# A minibinder for the bacterial RQC P-site tRNA stabilizing factor

The binder covered a mixed surface on the bacterial RQC P-site tRNA stabilizing factor: a positively charged loop, a helix bearing both acidic and nonpolar side chains, and neighboring strands joined by a glycine-containing turn. The 78-residue minibinder lay against this surface with its first and fourth helices.

Target sequence: MRLDKYLKVSRIVKRRTVANELCDAKHVSVNGKVARASLEIKEGDVIEVSAGGAKRQYKVLKVAENATKEGAADLFEAL

Starting binder sequence: SEREVEAYVKDLLEILERPASRIESKEIRRKLRKKFSVEVLRRRIRRAHKRGEAFVAFLMIQDEMLPFADREIKKAAQ

The predicted pose of the binder on its target:
Amino acid sequence: MRLDKYLKVSRIVKRRTVANELCDAKHVSVNGKVARASLEIKEGDVIEVSAGGAKRQYKVLKVAENATKEGAADLFEAL
Amino acid sequence: SEREVEAYVKDLLEILERPASRIESKEIRRKLRKKFSVEVLRRRIRRAHKRGEAFVAFLMIQDEMLPFADREIKKAAQ
């Protein structure tokens, strides 16, 4: 699954276009490396979103094509 | 701190510039930059920062910018 789609499905980011723009602006890293929106996300990956000097980290627990609002929080662990 | 507020504002302006550069109409680009001006962004981020919500506001403001640009493009296309 693409990184930008995962950010949307997990509801870390509301819109896929916003997730794509964040990646293009180099605000998203995976496993310590700045990641393109097209990067394939796998279970165990650590996604980091940075802005304003702050960082939020999310460990990928599950990769699913779709999730409900209730189920989206089960896809990751906020670190 | 004002340093953190300015860092968020800088990040938002840089993100805004990417989609704005893809808009051919100078008028639409000016509207976008006026609606999401430095003063507007600073005020919104500062307010959210006082509540510890600057990161959430950072994401929310981007979610406003992209649809606004799309609506202006559609209006111009008629």

All structures and binding changes described here were predicted by computation, and none was observed in an experiment. Each candidate carried one substitution in the binder and was compared with the template, meaning the best design up to that point.

## Facing the target's helix and strands

The first candidate, F58M, gave a large predicted loss. In the starting design, Phe58 on the binder's fourth helix rested against target Leu22 and Ala51, spanning the helix and a strand. Methionine is also nonpolar, but its flexible chain may have been a poor replacement for a broad, rigid ring. The candidate could not be placed reliably on the target, so its new contacts were unknown, and Phe58 stayed.

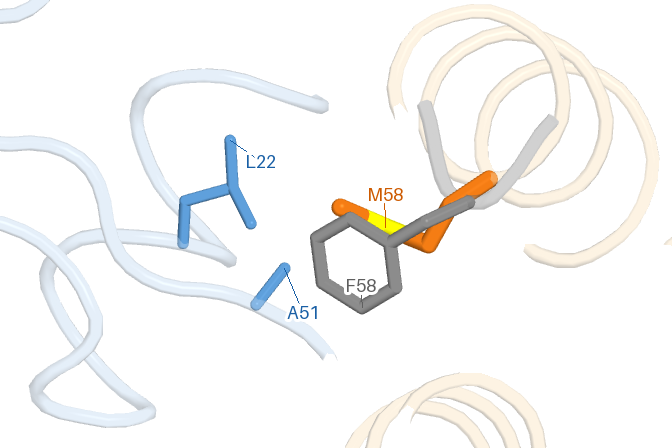
F58M is shown with target Leu22 and Ala51, with the old side chain in gray, the new one in orange and the target's residues in blue. Each close-up shows one of several predicted models, with close polar atoms joined by dashes; some don't hold up in repeat predictions, and the text doesn't count them.

E4N, near the start of the binder's first helix, was predicted to be neutral. Both glutamate and asparagine only grazed target Gly52, which suggested that the charge at this peripheral position mattered little. The template was unchanged.

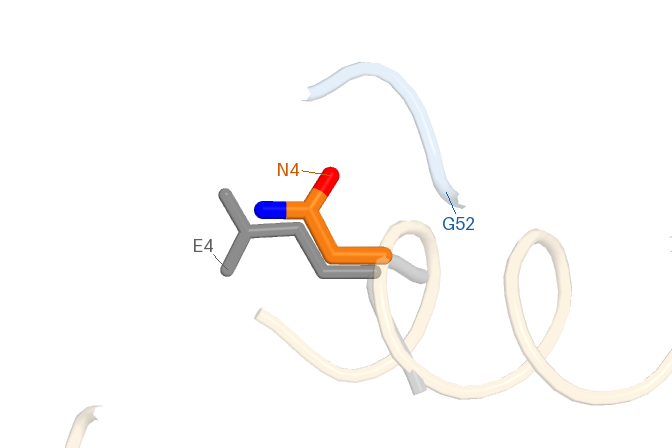
E4N is shown beside target Gly52.

Farther along that helix, R18Y was computed to be unfavorable. Binder Arg18 had formed salt bridges with target Glu21 and Asp24 and had lain against the latter, whereas tyrosine made only glancing contact with Asp24. The salt bridge from binder Arg22 to target Glu21 also disappeared. An uncharged ring probably suited this acidic patch less well than a long, positive side chain, and arginine was retained.

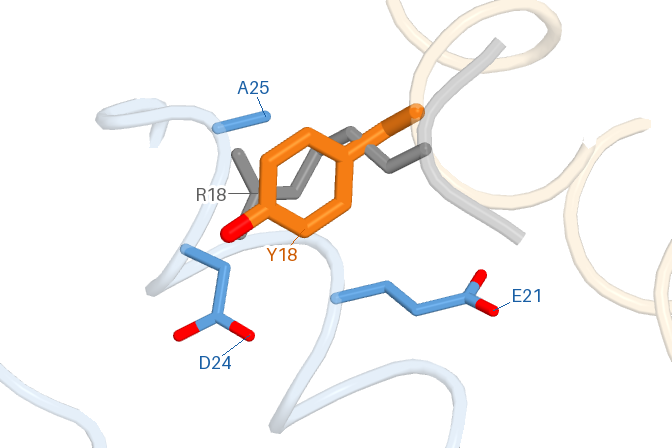
R18Y is shown with target Glu21, Asp24 and Ala25.

A large predicted loss followed from F55R on the fourth helix. Binder Phe55 had sat on the target's strands, against Val49, Ala51 and Arg56. With arginine, no trustworthy arrangement of the complex emerged. A plausible reading was that a positive charge was ill suited to a partly nonpolar site beside a target arginine. The starting design remained the template.

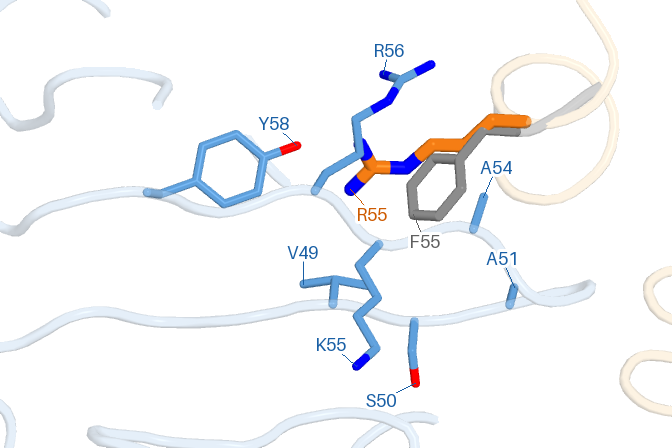
F55R is laid onto the earlier design's pose, with target residues including Val49, Ala51 and Arg56.

## Along the fourth helix, from basic loop to strands

P67R produced a large predicted gain and was carried forward. Binder Pro67 had scarcely reached target Arg15, while the new arginine lay against it, although this put positive charge near both target Lys14 and Arg15. Nearby, binder Asp63 exchanged its packing against target Arg15 for contact with target Val18. Binder Gln62 lost contact with that valine, and binder Arg22 lost its salt bridge to target Glu21.

These mixed changes did not readily explain so large an effect. Proline lacks the backbone hydrogen needed for a helical hydrogen bond, so its removal may have allowed the fourth helix to sit better.

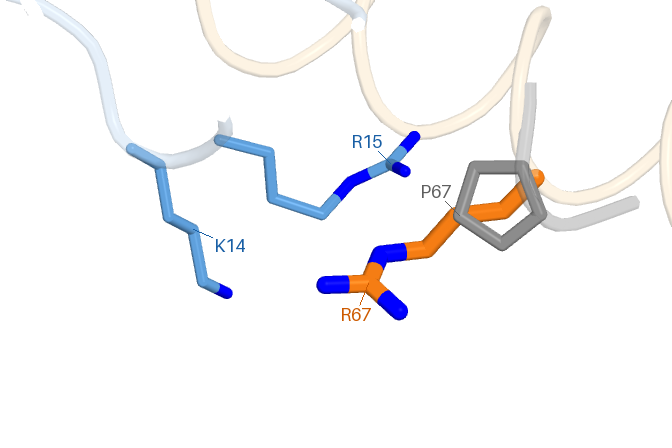
P67R is shown with target Lys14 and Arg15.

On this new template, F58D was predicted to be deleterious and was set aside. Aspartate still touched target Ala51 but no longer reached target Leu22. Binder Gln62 also lost contact with that leucine, and binder Asp11 with target His27, although binder Asp63 settled back against target Arg15. Like the methionine result, this suggested that the aromatic ring filled the nonpolar site best. The contacts did not explain why aspartate cost less than methionine, and the two were compared with different templates.

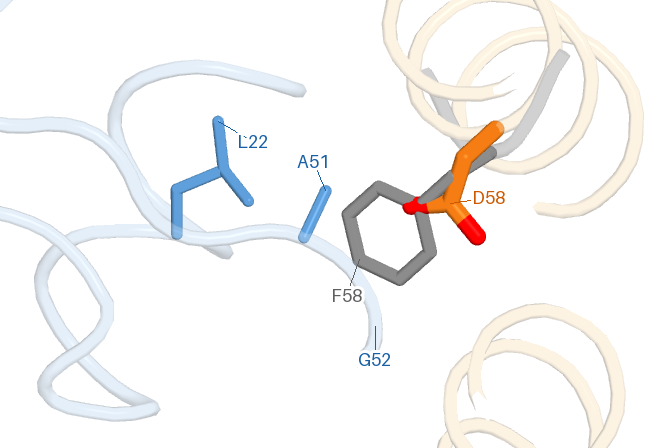
F58D is shown with target Leu22, Ala51 and Gly52.

V56D was computed to be favorable, and this candidate became the template. Binder Val56 had made no persistent contact with the target, whereas aspartate formed a salt bridge with target Arg56. The benefit may have come from placing a complementary charge beside the site occupied by binder Phe55.

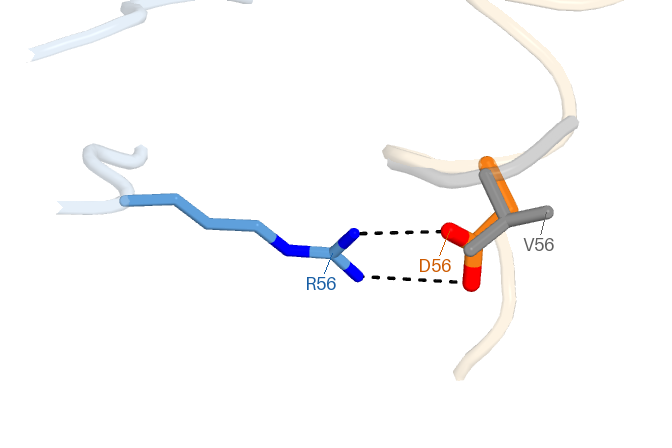
The binder's V56D substitution is shown with target Arg56.

## The turn and the nonpolar face of the target's helix

D11T, on the first helix, brought a large predicted loss. Binder Asp11 had leaned on target His27 and formed a hydrogen bond to the backbone of target Gly52. Threonine preserved the histidine contact but lacked the hydrogen bond. Such bonds demand a particular reach and angle, which the branched threonine probably could not supply. Asp11 was kept.

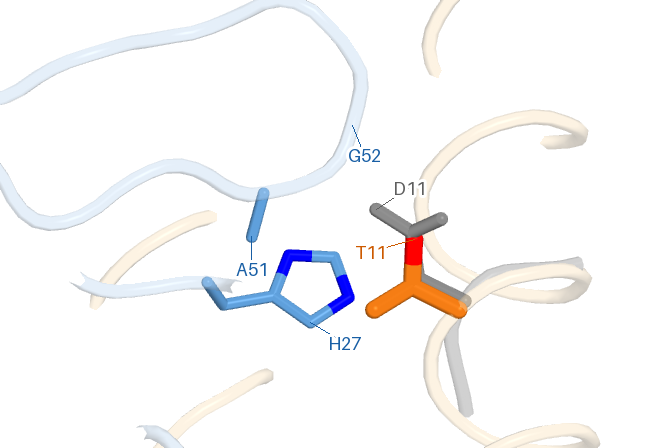
D11T is shown with target His27, Ala51 and Gly52.

Q62V was predicted to be beneficial and entered the template. On the fourth helix, binder Gln62 had been hydrogen bonded to the backbone of target Val18 and had rested against target Leu22. Valine only brushed these residues, so the contacts did not account for the gain. One possibility was that a small nonpolar group was easier to accommodate here than a polar amide that had to shed water.

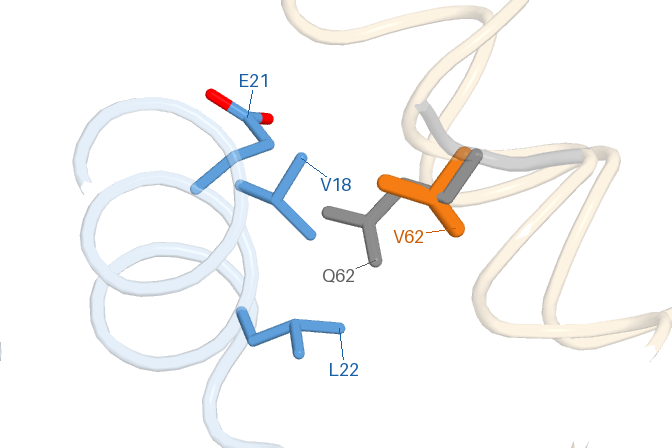
Q62V is shown with target Val18, Glu21 and Leu22.

## Around the rim of the interface

M60E left predicted binding about the same. Binder Met60, on the fourth helix, had no lasting contact with the target, and glutamate came just within reach of target Lys14. The opposite charges apparently met too loosely to matter, and methionine stayed.

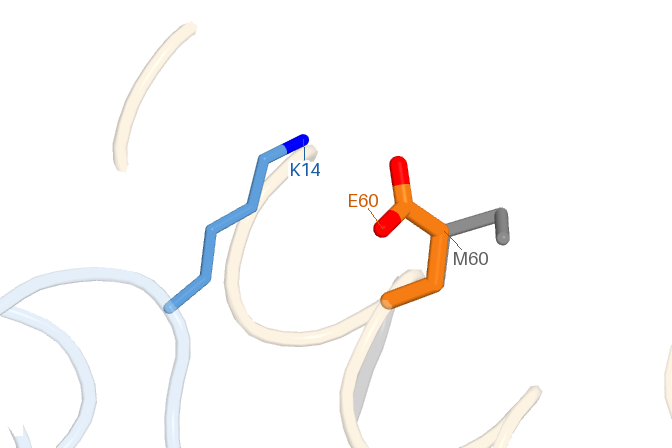
M60E is shown beside target Lys14.

Later in the same helix, D70E was computed to be neutral. Binder Asp70 had not engaged the target consistently, while the longer glutamate formed a salt bridge with target Arg15. Water competes for exposed charges, which may explain why the added bridge brought no clear benefit. The substitution was not adopted.

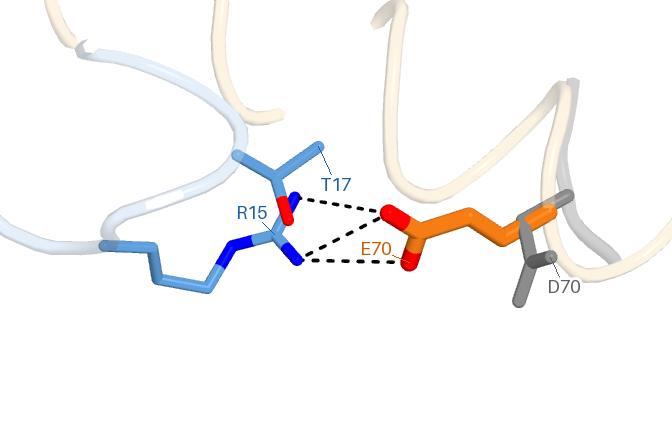
D70E is shown with target Arg15 and Thr17.

Neither a gain nor a loss was predicted for A7N on the first helix. Alanine and asparagine both sat against target Gly52. The site seemed to have room for a larger polar group without rewarding it, so the template kept Ala7.

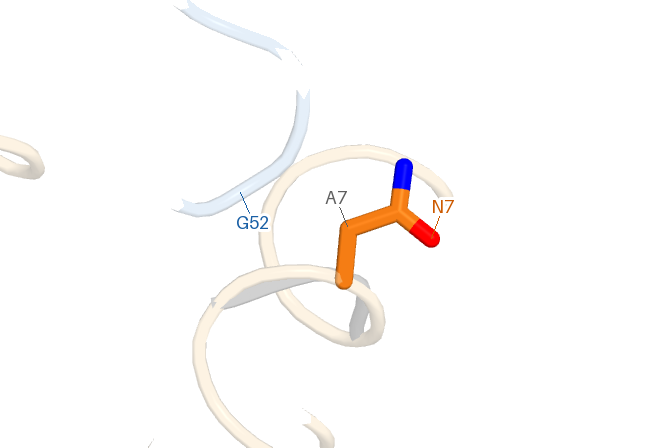
A7N is shown beside target Gly52.

P19I yielded a predicted gain and was carried forward. Proline and isoleucine each made only slight contact with target Glu21, so direct contacts offered no explanation. As at binder position 67, a proline had been removed from a helix. This may have steadied the stretch of the first helix that presented binder Arg18 and Arg22 to the acidic patch.

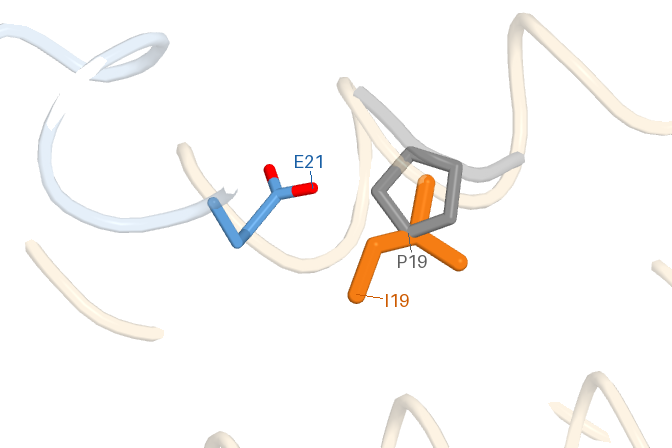
P19I is shown beside target Glu21.

## The strand surface and the charged patches

F55Y was predicted to be neutral. In the template, binder Phe55 lay across target Val49, Ser50, Ala51, Ala54 and Arg56. Tyrosine retained the contacts with Ala51 and Arg56, while the salt bridge from binder Asp56 to target Arg56 was lost. Set beside the arginine variant, this suggested that an aromatic ring was the main requirement. It also cautioned against attributing the V56D gain entirely to that bridge. Phenylalanine remained in place.

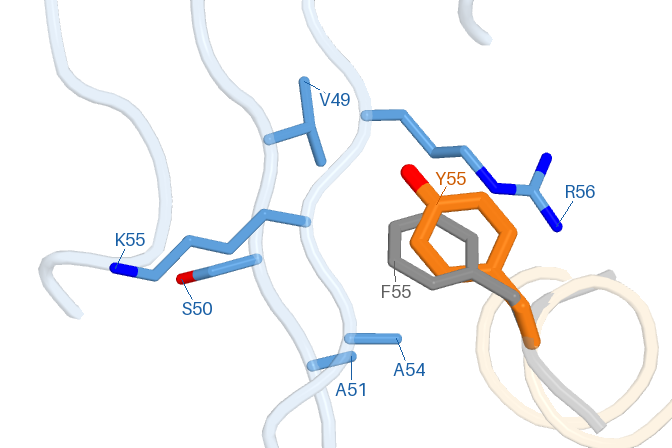
F55Y is shown with target Val49, Ser50, Ala51, Ala54, Lys55 and Arg56.

R22K made no appreciable computed difference. Binder Arg22 had paired with target Glu21, and lysine formed salt bridges with both target Glu21 and Asp24. Either positive side chain appeared adequate beside the acidic patch, and the template kept arginine.

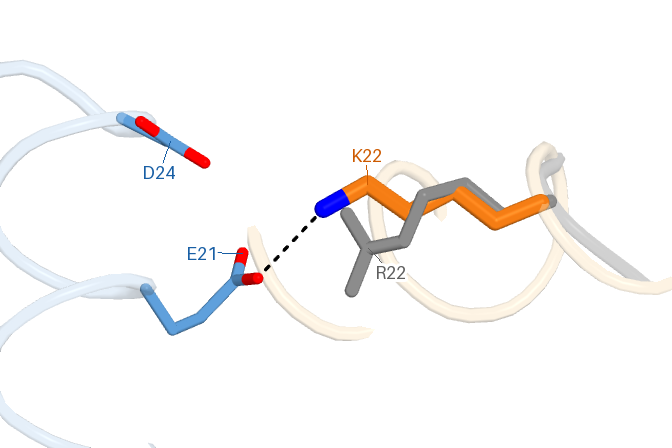
R22K is shown with target Glu21 and Asp24.

For R67K, the prediction was neutral as well, and the template stood. Like binder Arg67, lysine lay against target Arg15, with its charge close to target Lys14 and Arg15. Their equivalence fitted the idea that the earlier gain came from removing proline or adding a long side chain, rather than from anything unique to arginine.

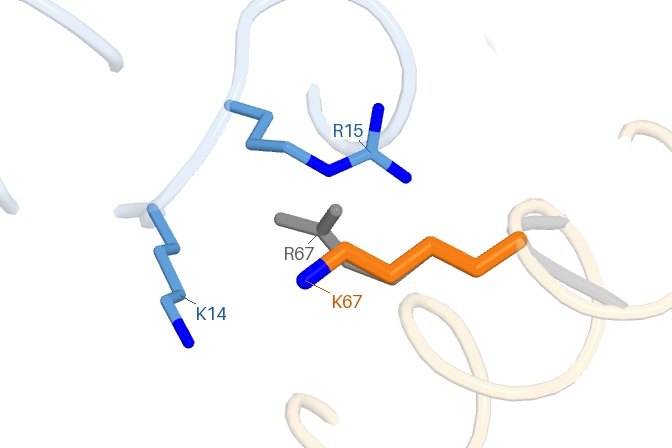
R67K is shown with target Lys14 and Arg15.

## The interface as a whole

The best design combined P19I, V56D, Q62V and P67R. It showed a large predicted gain over the starting design, and its interface was modelled with confidence.

Final binder sequence: SEREVEAYVKDLLEILERIASRIESKEIRRKLRKKFSVEVLRRRIRRAHKRGEAFDAFLMIVDEMLRFADREIKKAAQ

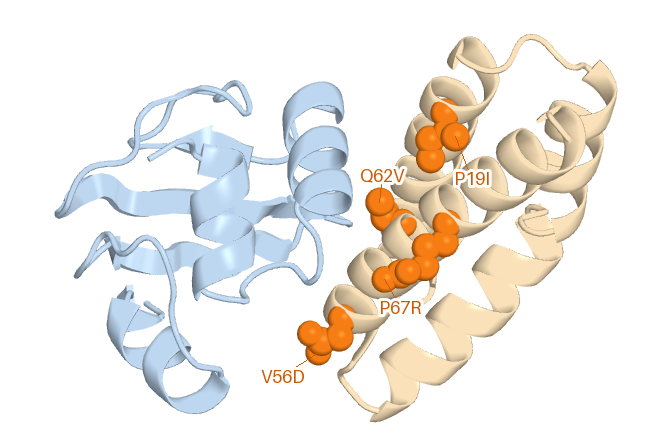
The whole final complex is shown with the target in pale blue, the binder in pale orange and the side chains that differ from the start as orange spheres.

The predictions favored an aromatic center on the binder's fourth helix: phenylalanine at position 58 against target Leu22 and Ala51, and phenylalanine or tyrosine at position 55 over the strands. On the first helix, they favored Asp11, with its hydrogen bond to the backbone of target Gly52, and Arg18 facing target Glu21 and Asp24. Arginine and lysine served equally at binder position 22.

Around this center, the preferred binder residues were aspartate at 56 beside target Arg56, a small nonpolar valine at 62, isoleucine at 19, and arginine or lysine at 67. The substitutions tried at binder positions 4, 7, 60 and 70 made little predicted difference, even when a salt bridge was added. The predictions argued against proline at helical positions 19 and 67, against giving up either aromatic ring, and against sacrificing the backbone hydrogen bond made by Asp11 or the positive charge at position 18.